Scientist: The target is a nucleotidyltransferase domain-containing protein from Ignavibacteria.

Its sequence is: MIKLNMDKKYNREYAIEKVKEFAALLKFNNIKVDAVYLFGSFTSDKEDLQWSDIDVAVVSDDFSEFRFEDNKRLIPLAIKVERRIETHPYTIKDFENSPFVHDEIKSKGLRMNI

The starting minibinder is: MKFTKEQKALAIAVYKLAFSKLALLVLEQGDLDGQELYNKFMEFVDEILKEFSPEQQKYIKAYIKEVRQQ

Computed backbone of the complex, before any changes:
């Protein structure tokens, strides 16, 4: 089995760069971005990331209570940047009040400088 | 509802598989609205869960609903 070139491209630094590109694309498309977090496998001690999604939380005061409607806006833009991005939209209220956010995103994730 | 580490891990794996199928659908059919996306996502979840026990289906769906609403 040959794993040529897998080590060069799909690491934490790659994920950070793609999340920054994604955040910039959101702003270019007039989506208000209050915060962006990388979380999940790329912020853990996992060594084999080649099959992992890039988990991205996008926090916006302009998002709705219906995550799938927000994802209608986010998924096409994420695919343009990197198809393995998994989008997780939150309102500020939902982000502040979510046990999942507390346990997985704020405590273990990485907030992007945007 | 309270979930064990093992229950969360299984539910997250199901969520991720269903989401990857949804992302492919969005790439192929760019005109679906939020309700249609939700319905397709849940169809993918149900398809994945066919081989799981009723108890597993219950907590997996409960965890996915909690993540989606938060």

Colleague: All structures and binding outcomes here are predictions, with no experimental measurements behind them.

Scientist: Is the binder's L37W variant predicted to bind better than the starting design, worse, or the same?

Colleague: Far worse, so the starting design remains our baseline. Binder L37, in helix 2, rests against target K72. With tryptophan there, the binder has no reliable predicted placement. The large double ring may need more room than this spot offers.

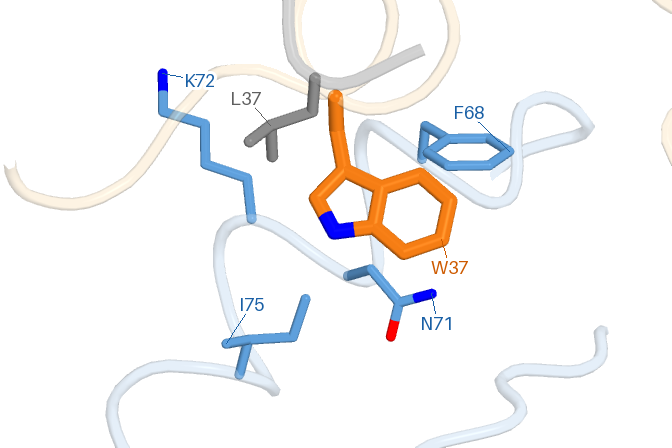
Binder change L37W near target F68, N71, K72 and I75, overlaid on the baseline pose, with the old side chain gray, the new one orange and target residues blue. Dashes in these pictures mark polar contacts in a single prediction; the discussion ignores those that don't recur across predictions.

Scientist: Does F19I sacrifice predicted binding strength?

Colleague: Yes, a great deal. Binder F19, in helix 1, lies against target I75 and E86, while the isoleucine variant finds no convincing fit. Both side chains are hydrophobic, which suggests that the reach or flat shape of the ring matters too.

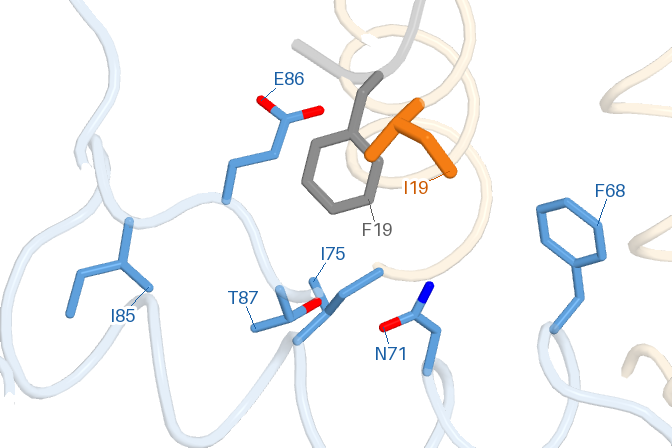
Binder change F19I, with target F68, I75 and E86.

Scientist: What does G34D do to the strength of the complex?

Colleague: It is predicted to weaken it severely. Binder G34, in helix 2, makes a backbone hydrogen bond to target E69, and with aspartate the whole arrangement becomes uncertain. Glycine probably allows a close approach that a side chain obstructs, and a negative charge beside E69 could add repulsion.

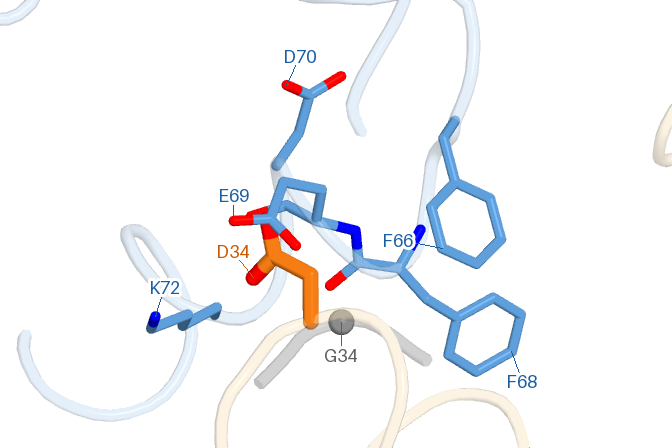
Binder change G34D on the baseline pose, near target F66, F68, E69 and K72.

Scientist: Is D33Q better, worse, or the same as the baseline?

Colleague: Far worse in the prediction. Binder D33 sits in a loop and only grazes target E69 and K72, yet the glutamine variant cannot be placed with confidence. Such light contacts don't explain the loss. Aspartate may help shape the loop or stabilize the start of helix 2.

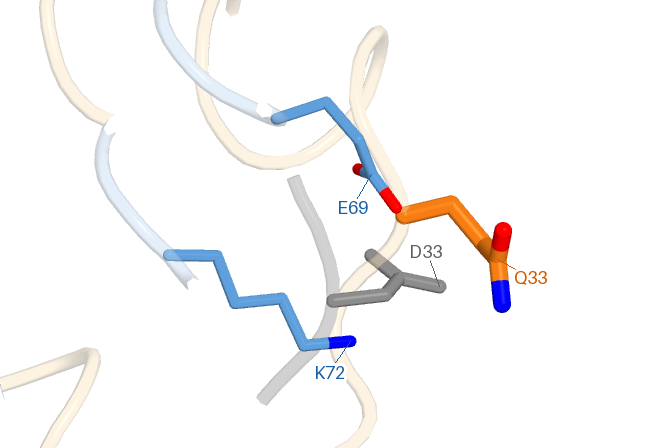
Binder change D33Q beside target E69 and K72.

Scientist: Does Y38V give up any binding strength?

Colleague: Yes, the expected loss is large. Binder Y38, in helix 2, leans on target F66 and F68, and valine leaves no dependable model of the complex. A short side chain that branches right beside the backbone may be unable to reach those rings.

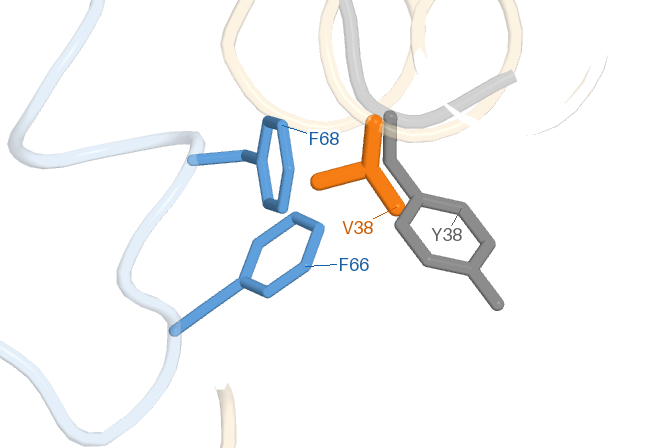
Binder change Y38V on the baseline pose, with target F66 and F68.

Scientist: How does F19G affect the strength of the complex?

Colleague: It sharply weakens the modelled complex. Glycine removes the binder ring that covers target I75 and E86, and no clear binding arrangement remains. It probably leaves a gap and makes helix 1 more flexible. As with isoleucine, the result points to a need for phenylalanine's shape.

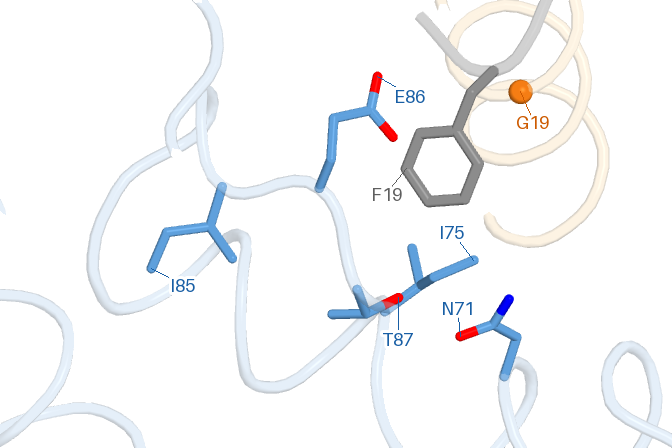
Binder change F19G near target N71, I75 and E86.

Scientist: Does Q35S come out better, worse, or the same?

Colleague: About the same for predicted binding, so the baseline keeps Q35. This binder residue in helix 2 only brushes target F66, and serine does likewise. Neither polar side chain seems to contribute much to the interface.

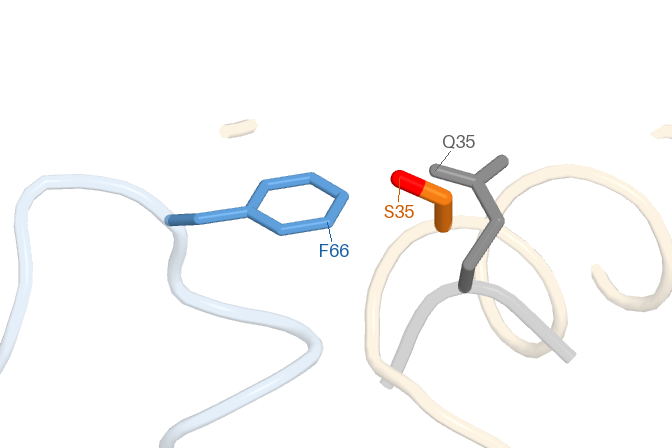
Binder change Q35S beside target F66.

Scientist: Does L27S cost binding strength?

Colleague: No, computed strength is roughly preserved, though without a gain L27 stays. In binder helix 1, the leucine sits against target I79, whereas serine just skims I79 and R83. That hydrophobic contact appears dispensable in this design.

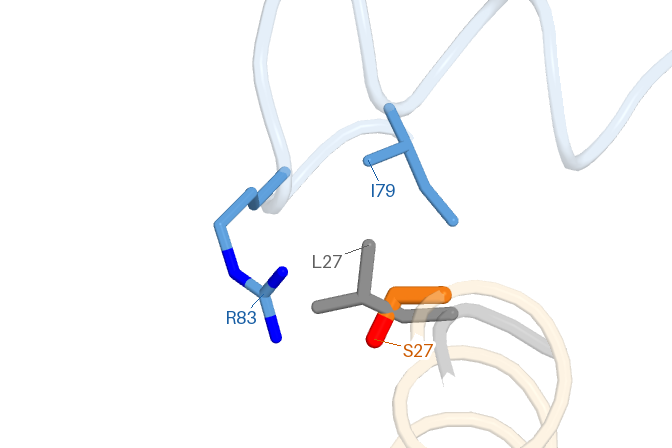
Binder change L27S, with target I79 and R83.

Scientist: What does A23D do to the complex?

Colleague: It greatly reduces its predicted strength. Binder A23, in helix 1, makes faint contact with target I75 and I79, and the aspartate variant has no trustworthy placement. A likely reason is that a larger, charged group must shed water against hydrophobic side chains. Even a lightly touching residue can have little freedom to vary.

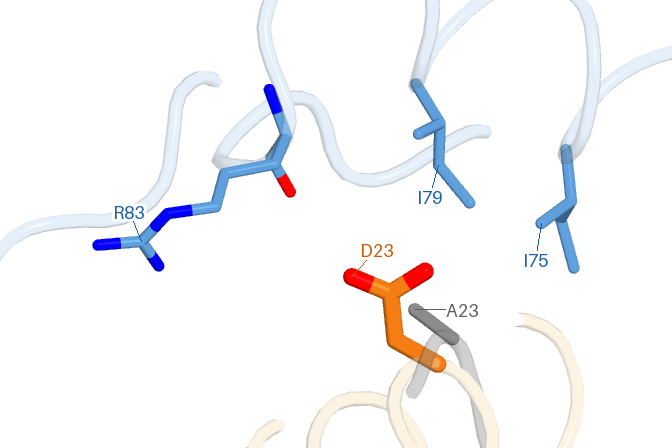
Binder change A23D on the baseline pose, near target I75, I79 and R83.

Scientist: How does D33F compare with the baseline for binding?

Colleague: It is predicted to be far worse. Binder D33's slight contacts with target E69 and K72 give way to an uncertain complex. Since polar glutamine and hydrophobic phenylalanine both fare badly, the loop may depend on aspartate's charge or compact shape.

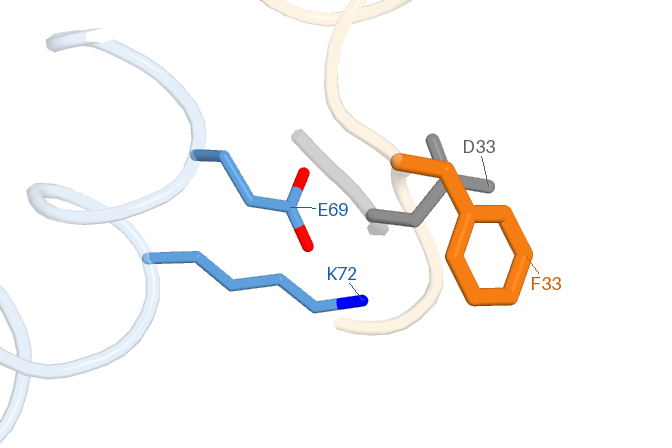
Binder change D33F beside target E69 and K72.

Scientist: Is binding strength sacrificed with G34Q?

Colleague: Yes, heavily, according to the prediction. Binder G34 has its backbone hydrogen bond to target E69, but glutamine gives no credible fit. Because glutamine is neutral, repulsion alone cannot account for both results here. Lack of room for a side chain could.

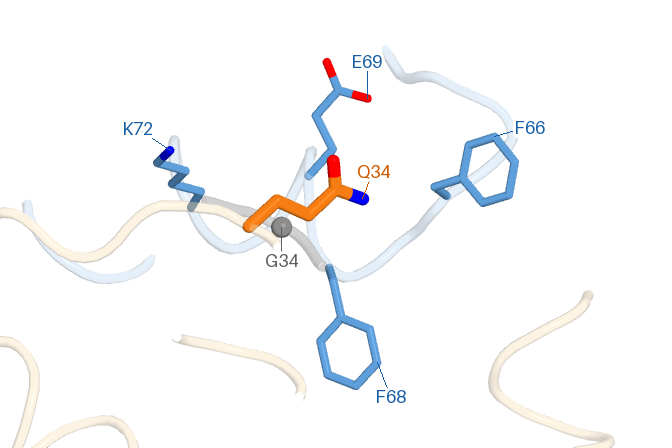
Binder change G34Q near target F66, F68, E69 and K72.

Scientist: What happens to the strength of the complex with L37D?

Colleague: Its computed strength falls steeply. Binder L37 lies along target K72, and although aspartate could in principle pair with a lysine, no reliable arrangement emerges. Taken with tryptophan, this suggests a preference for a medium-sized hydrophobic group against the lysine's carbon chain.

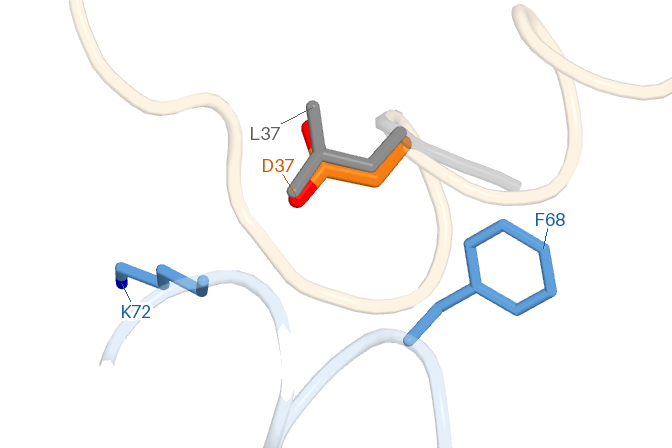
Binder change L37D on the baseline pose, with target F68 and K72.

Scientist: Is V67T better, worse, or the same for binding?

Colleague: About the same as modelled, so V67 stays. In binder helix 3, valine contacts target F100 and makes a backbone hydrogen bond to target R67. Threonine, similar in size but more polar, holds no consistent contact, and binder R68 also loses its backbone bond to target R67. The contacts don't explain why this costs so little.

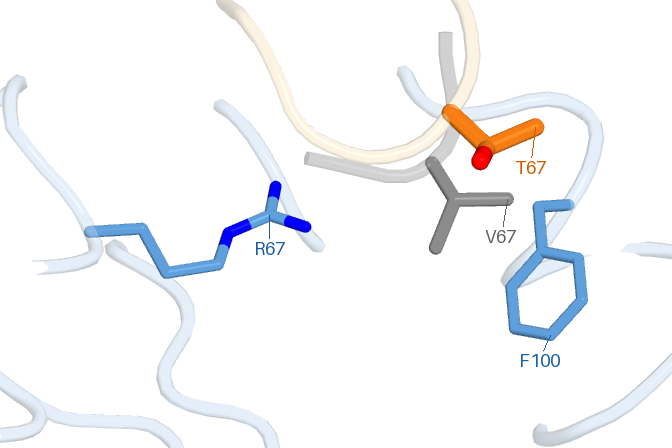
Binder change V67T, with target R67 and F100.

Scientist: Does K16N sacrifice binding strength?

Colleague: Yes, predicted strength drops, and K16 is kept. From binder helix 1, the lysine forms salt bridges with target D55 and E86. Asparagine only grazes these and target D53. Being shorter and neutral, it probably lacks both the reach and the charge for this acidic patch.

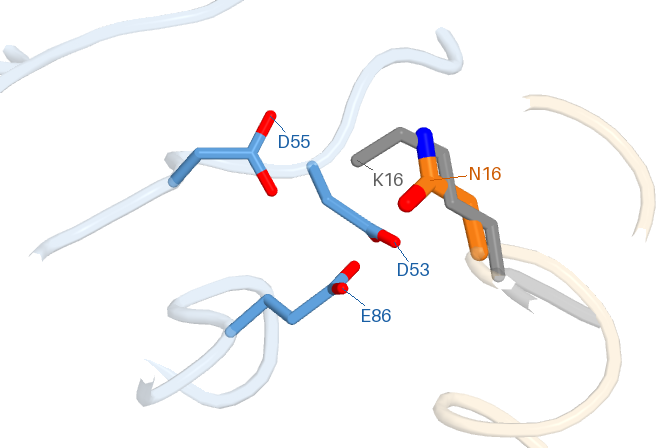
Binder change K16N near target D53, D55 and E86.

Scientist: What does V67I do to the strength of the complex?

Colleague: It strengthens the predicted complex and becomes the baseline. Like valine, binder I67 contacts target F100 and makes the backbone hydrogen bond to target R67. Nearby, binder Q69 gains a hydrogen bond to target R67 and a contact with target S98. The extra carbon may fill the space beside F100 better and help seat the end of the binder.

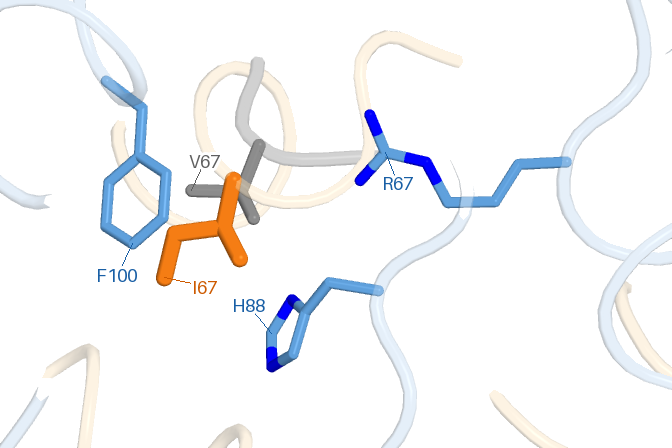
Binder change V67I, with target R67, H88 and F100.

Scientist: Is E66P better, worse, or the same as this new baseline?

Colleague: Worse for predicted binding, so E66 stays. This glutamate in binder helix 3 lightly touches target S98, P99 and F100, while proline has no lasting contact. Binder Q69 loses its new interactions and binder Y15 comes away from target H88, although binder Q70 gains a backbone hydrogen bond to target R67. Proline lacks the amide hydrogen that a helix uses, so it may distort this end of the binder.

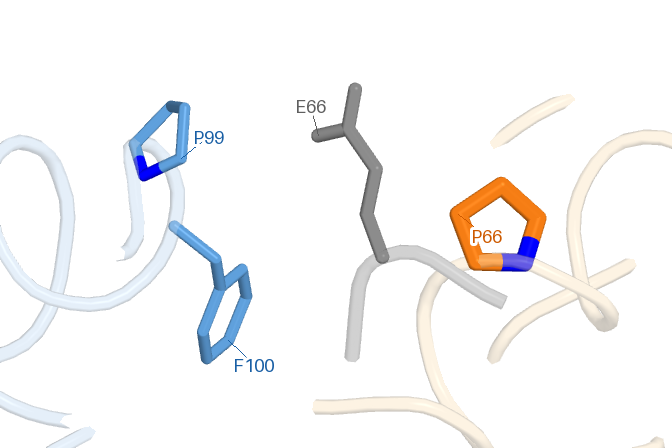
Binder change E66P beside target P99 and F100.

Scientist: Does Y38I cost any binding strength?

Colleague: Yes, the predicted cost is large. Where binder Y38 meets target F66 and F68, isoleucine leaves the binder's position in doubt. Like valine, it branches next to the backbone, so hydrophobic character in that shape seems insufficient here.

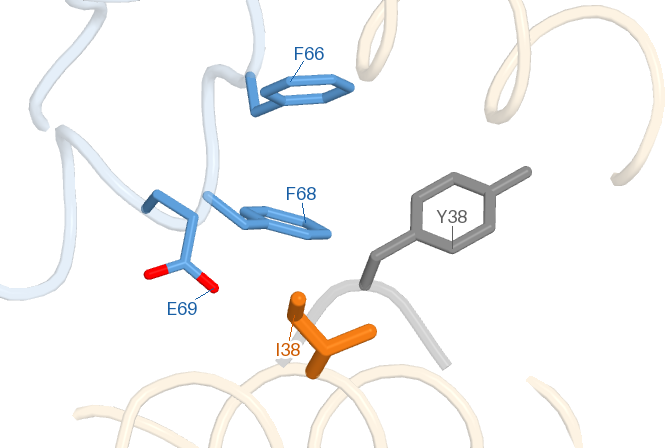
Binder change Y38I near target F66, F68 and E69.

Scientist: What does Y38K do to the strength of the complex?

Colleague: It strengthens it greatly in the prediction, and joins V67I in the baseline. Binder K38 lies against target F66 and F68, as tyrosine does. Its long, unbranched chain may reach across those rings in a way valine and isoleucine cannot.

Elsewhere, binder K8 gains a salt bridge with target E104, binder Y15 a hydrogen bond to target R67, and binder L27 a contact with target P76. Binder Q69 loses its hydrogen bond to target R67. The benefit may therefore come partly from a shift in how the whole binder sits.

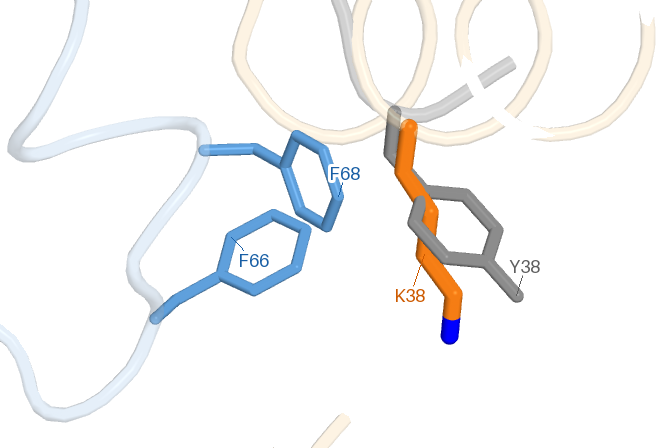
Binder change Y38K, with target F66 and F68.

Scientist: Is R68I better, worse, or the same as that baseline?

Colleague: Better for predicted binding, and it is carried forward. Binder R68, in helix 3, rests on target R67 and F68 and makes a backbone hydrogen bond to R67. Isoleucine keeps the packing without that bond. Binder K8 switches its salt bridge from target E104 to D103, and binder Q70 loses a hydrogen bond to the backbone of target E65 and a contact with target F66.

These contacts don't readily explain the gain. Removing a positive charge beside target R67 while keeping a hydrophobic surface may help.

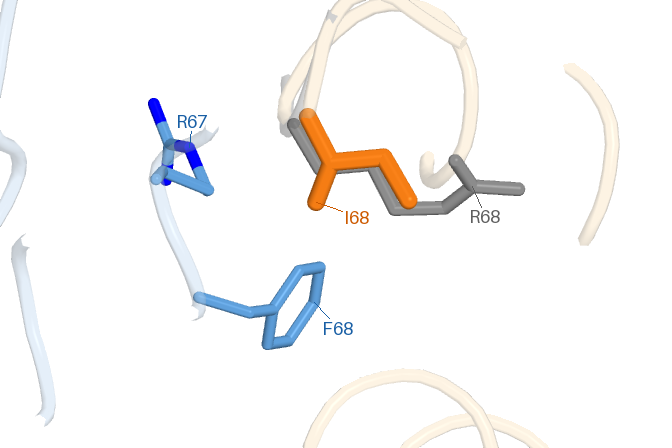
Binder change R68I beside target R67 and F68.

Scientist: Which design ranks highest overall?

Colleague: The one carrying Y38K+V67I+R68I. It ranks far above the start, and its interface is predicted with confidence.

Its sequence is: MKFTKEQKALAIAVYKLAFSKLALLVLEQGDLDGQELKNKFMEFVDEILKEFSPEQQKYIKAYIKEIIQQ

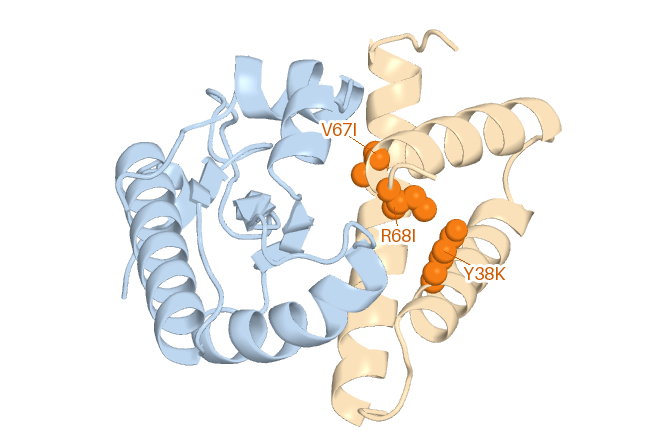
The whole final complex, with the target pale blue, the binder pale orange and the side chains from Y38K+V67I+R68I as orange spheres.

Scientist: So what does this target want from a binder?

Colleague: The predictions favor well-fitted hydrophobic cover for two neighboring surfaces. Target F68 is surrounded by binder L22, L37, K38, F41 and I68, while target I75, P76 and I79 are covered by binder F19, V26 and L27. Among the side chains compared, the preferences are phenylalanine at binder position 19, leucine at 37, long and unbranched lysine at 38, and isoleucine at 68 and at 67, which meets target F100.

They also favor positive charge facing the target's acidic patches. In the final model, binder K16 pairs with target D53, D55 and E86, and binder K8 with target D103, though no step tests K8 directly. Binder D33 and G34 are best kept where helix 2 approaches target E69, whereas binder positions 27 and 35 tolerate serine in the starting design.

On the binder, the predictions argue against adding a side chain at 34, removing the ring at 19, or putting aspartate at the hydrophobic positions 23 and 37. They also disfavor tryptophan at 37, valine or isoleucine at 38, a short neutral residue at 16, and proline at 66.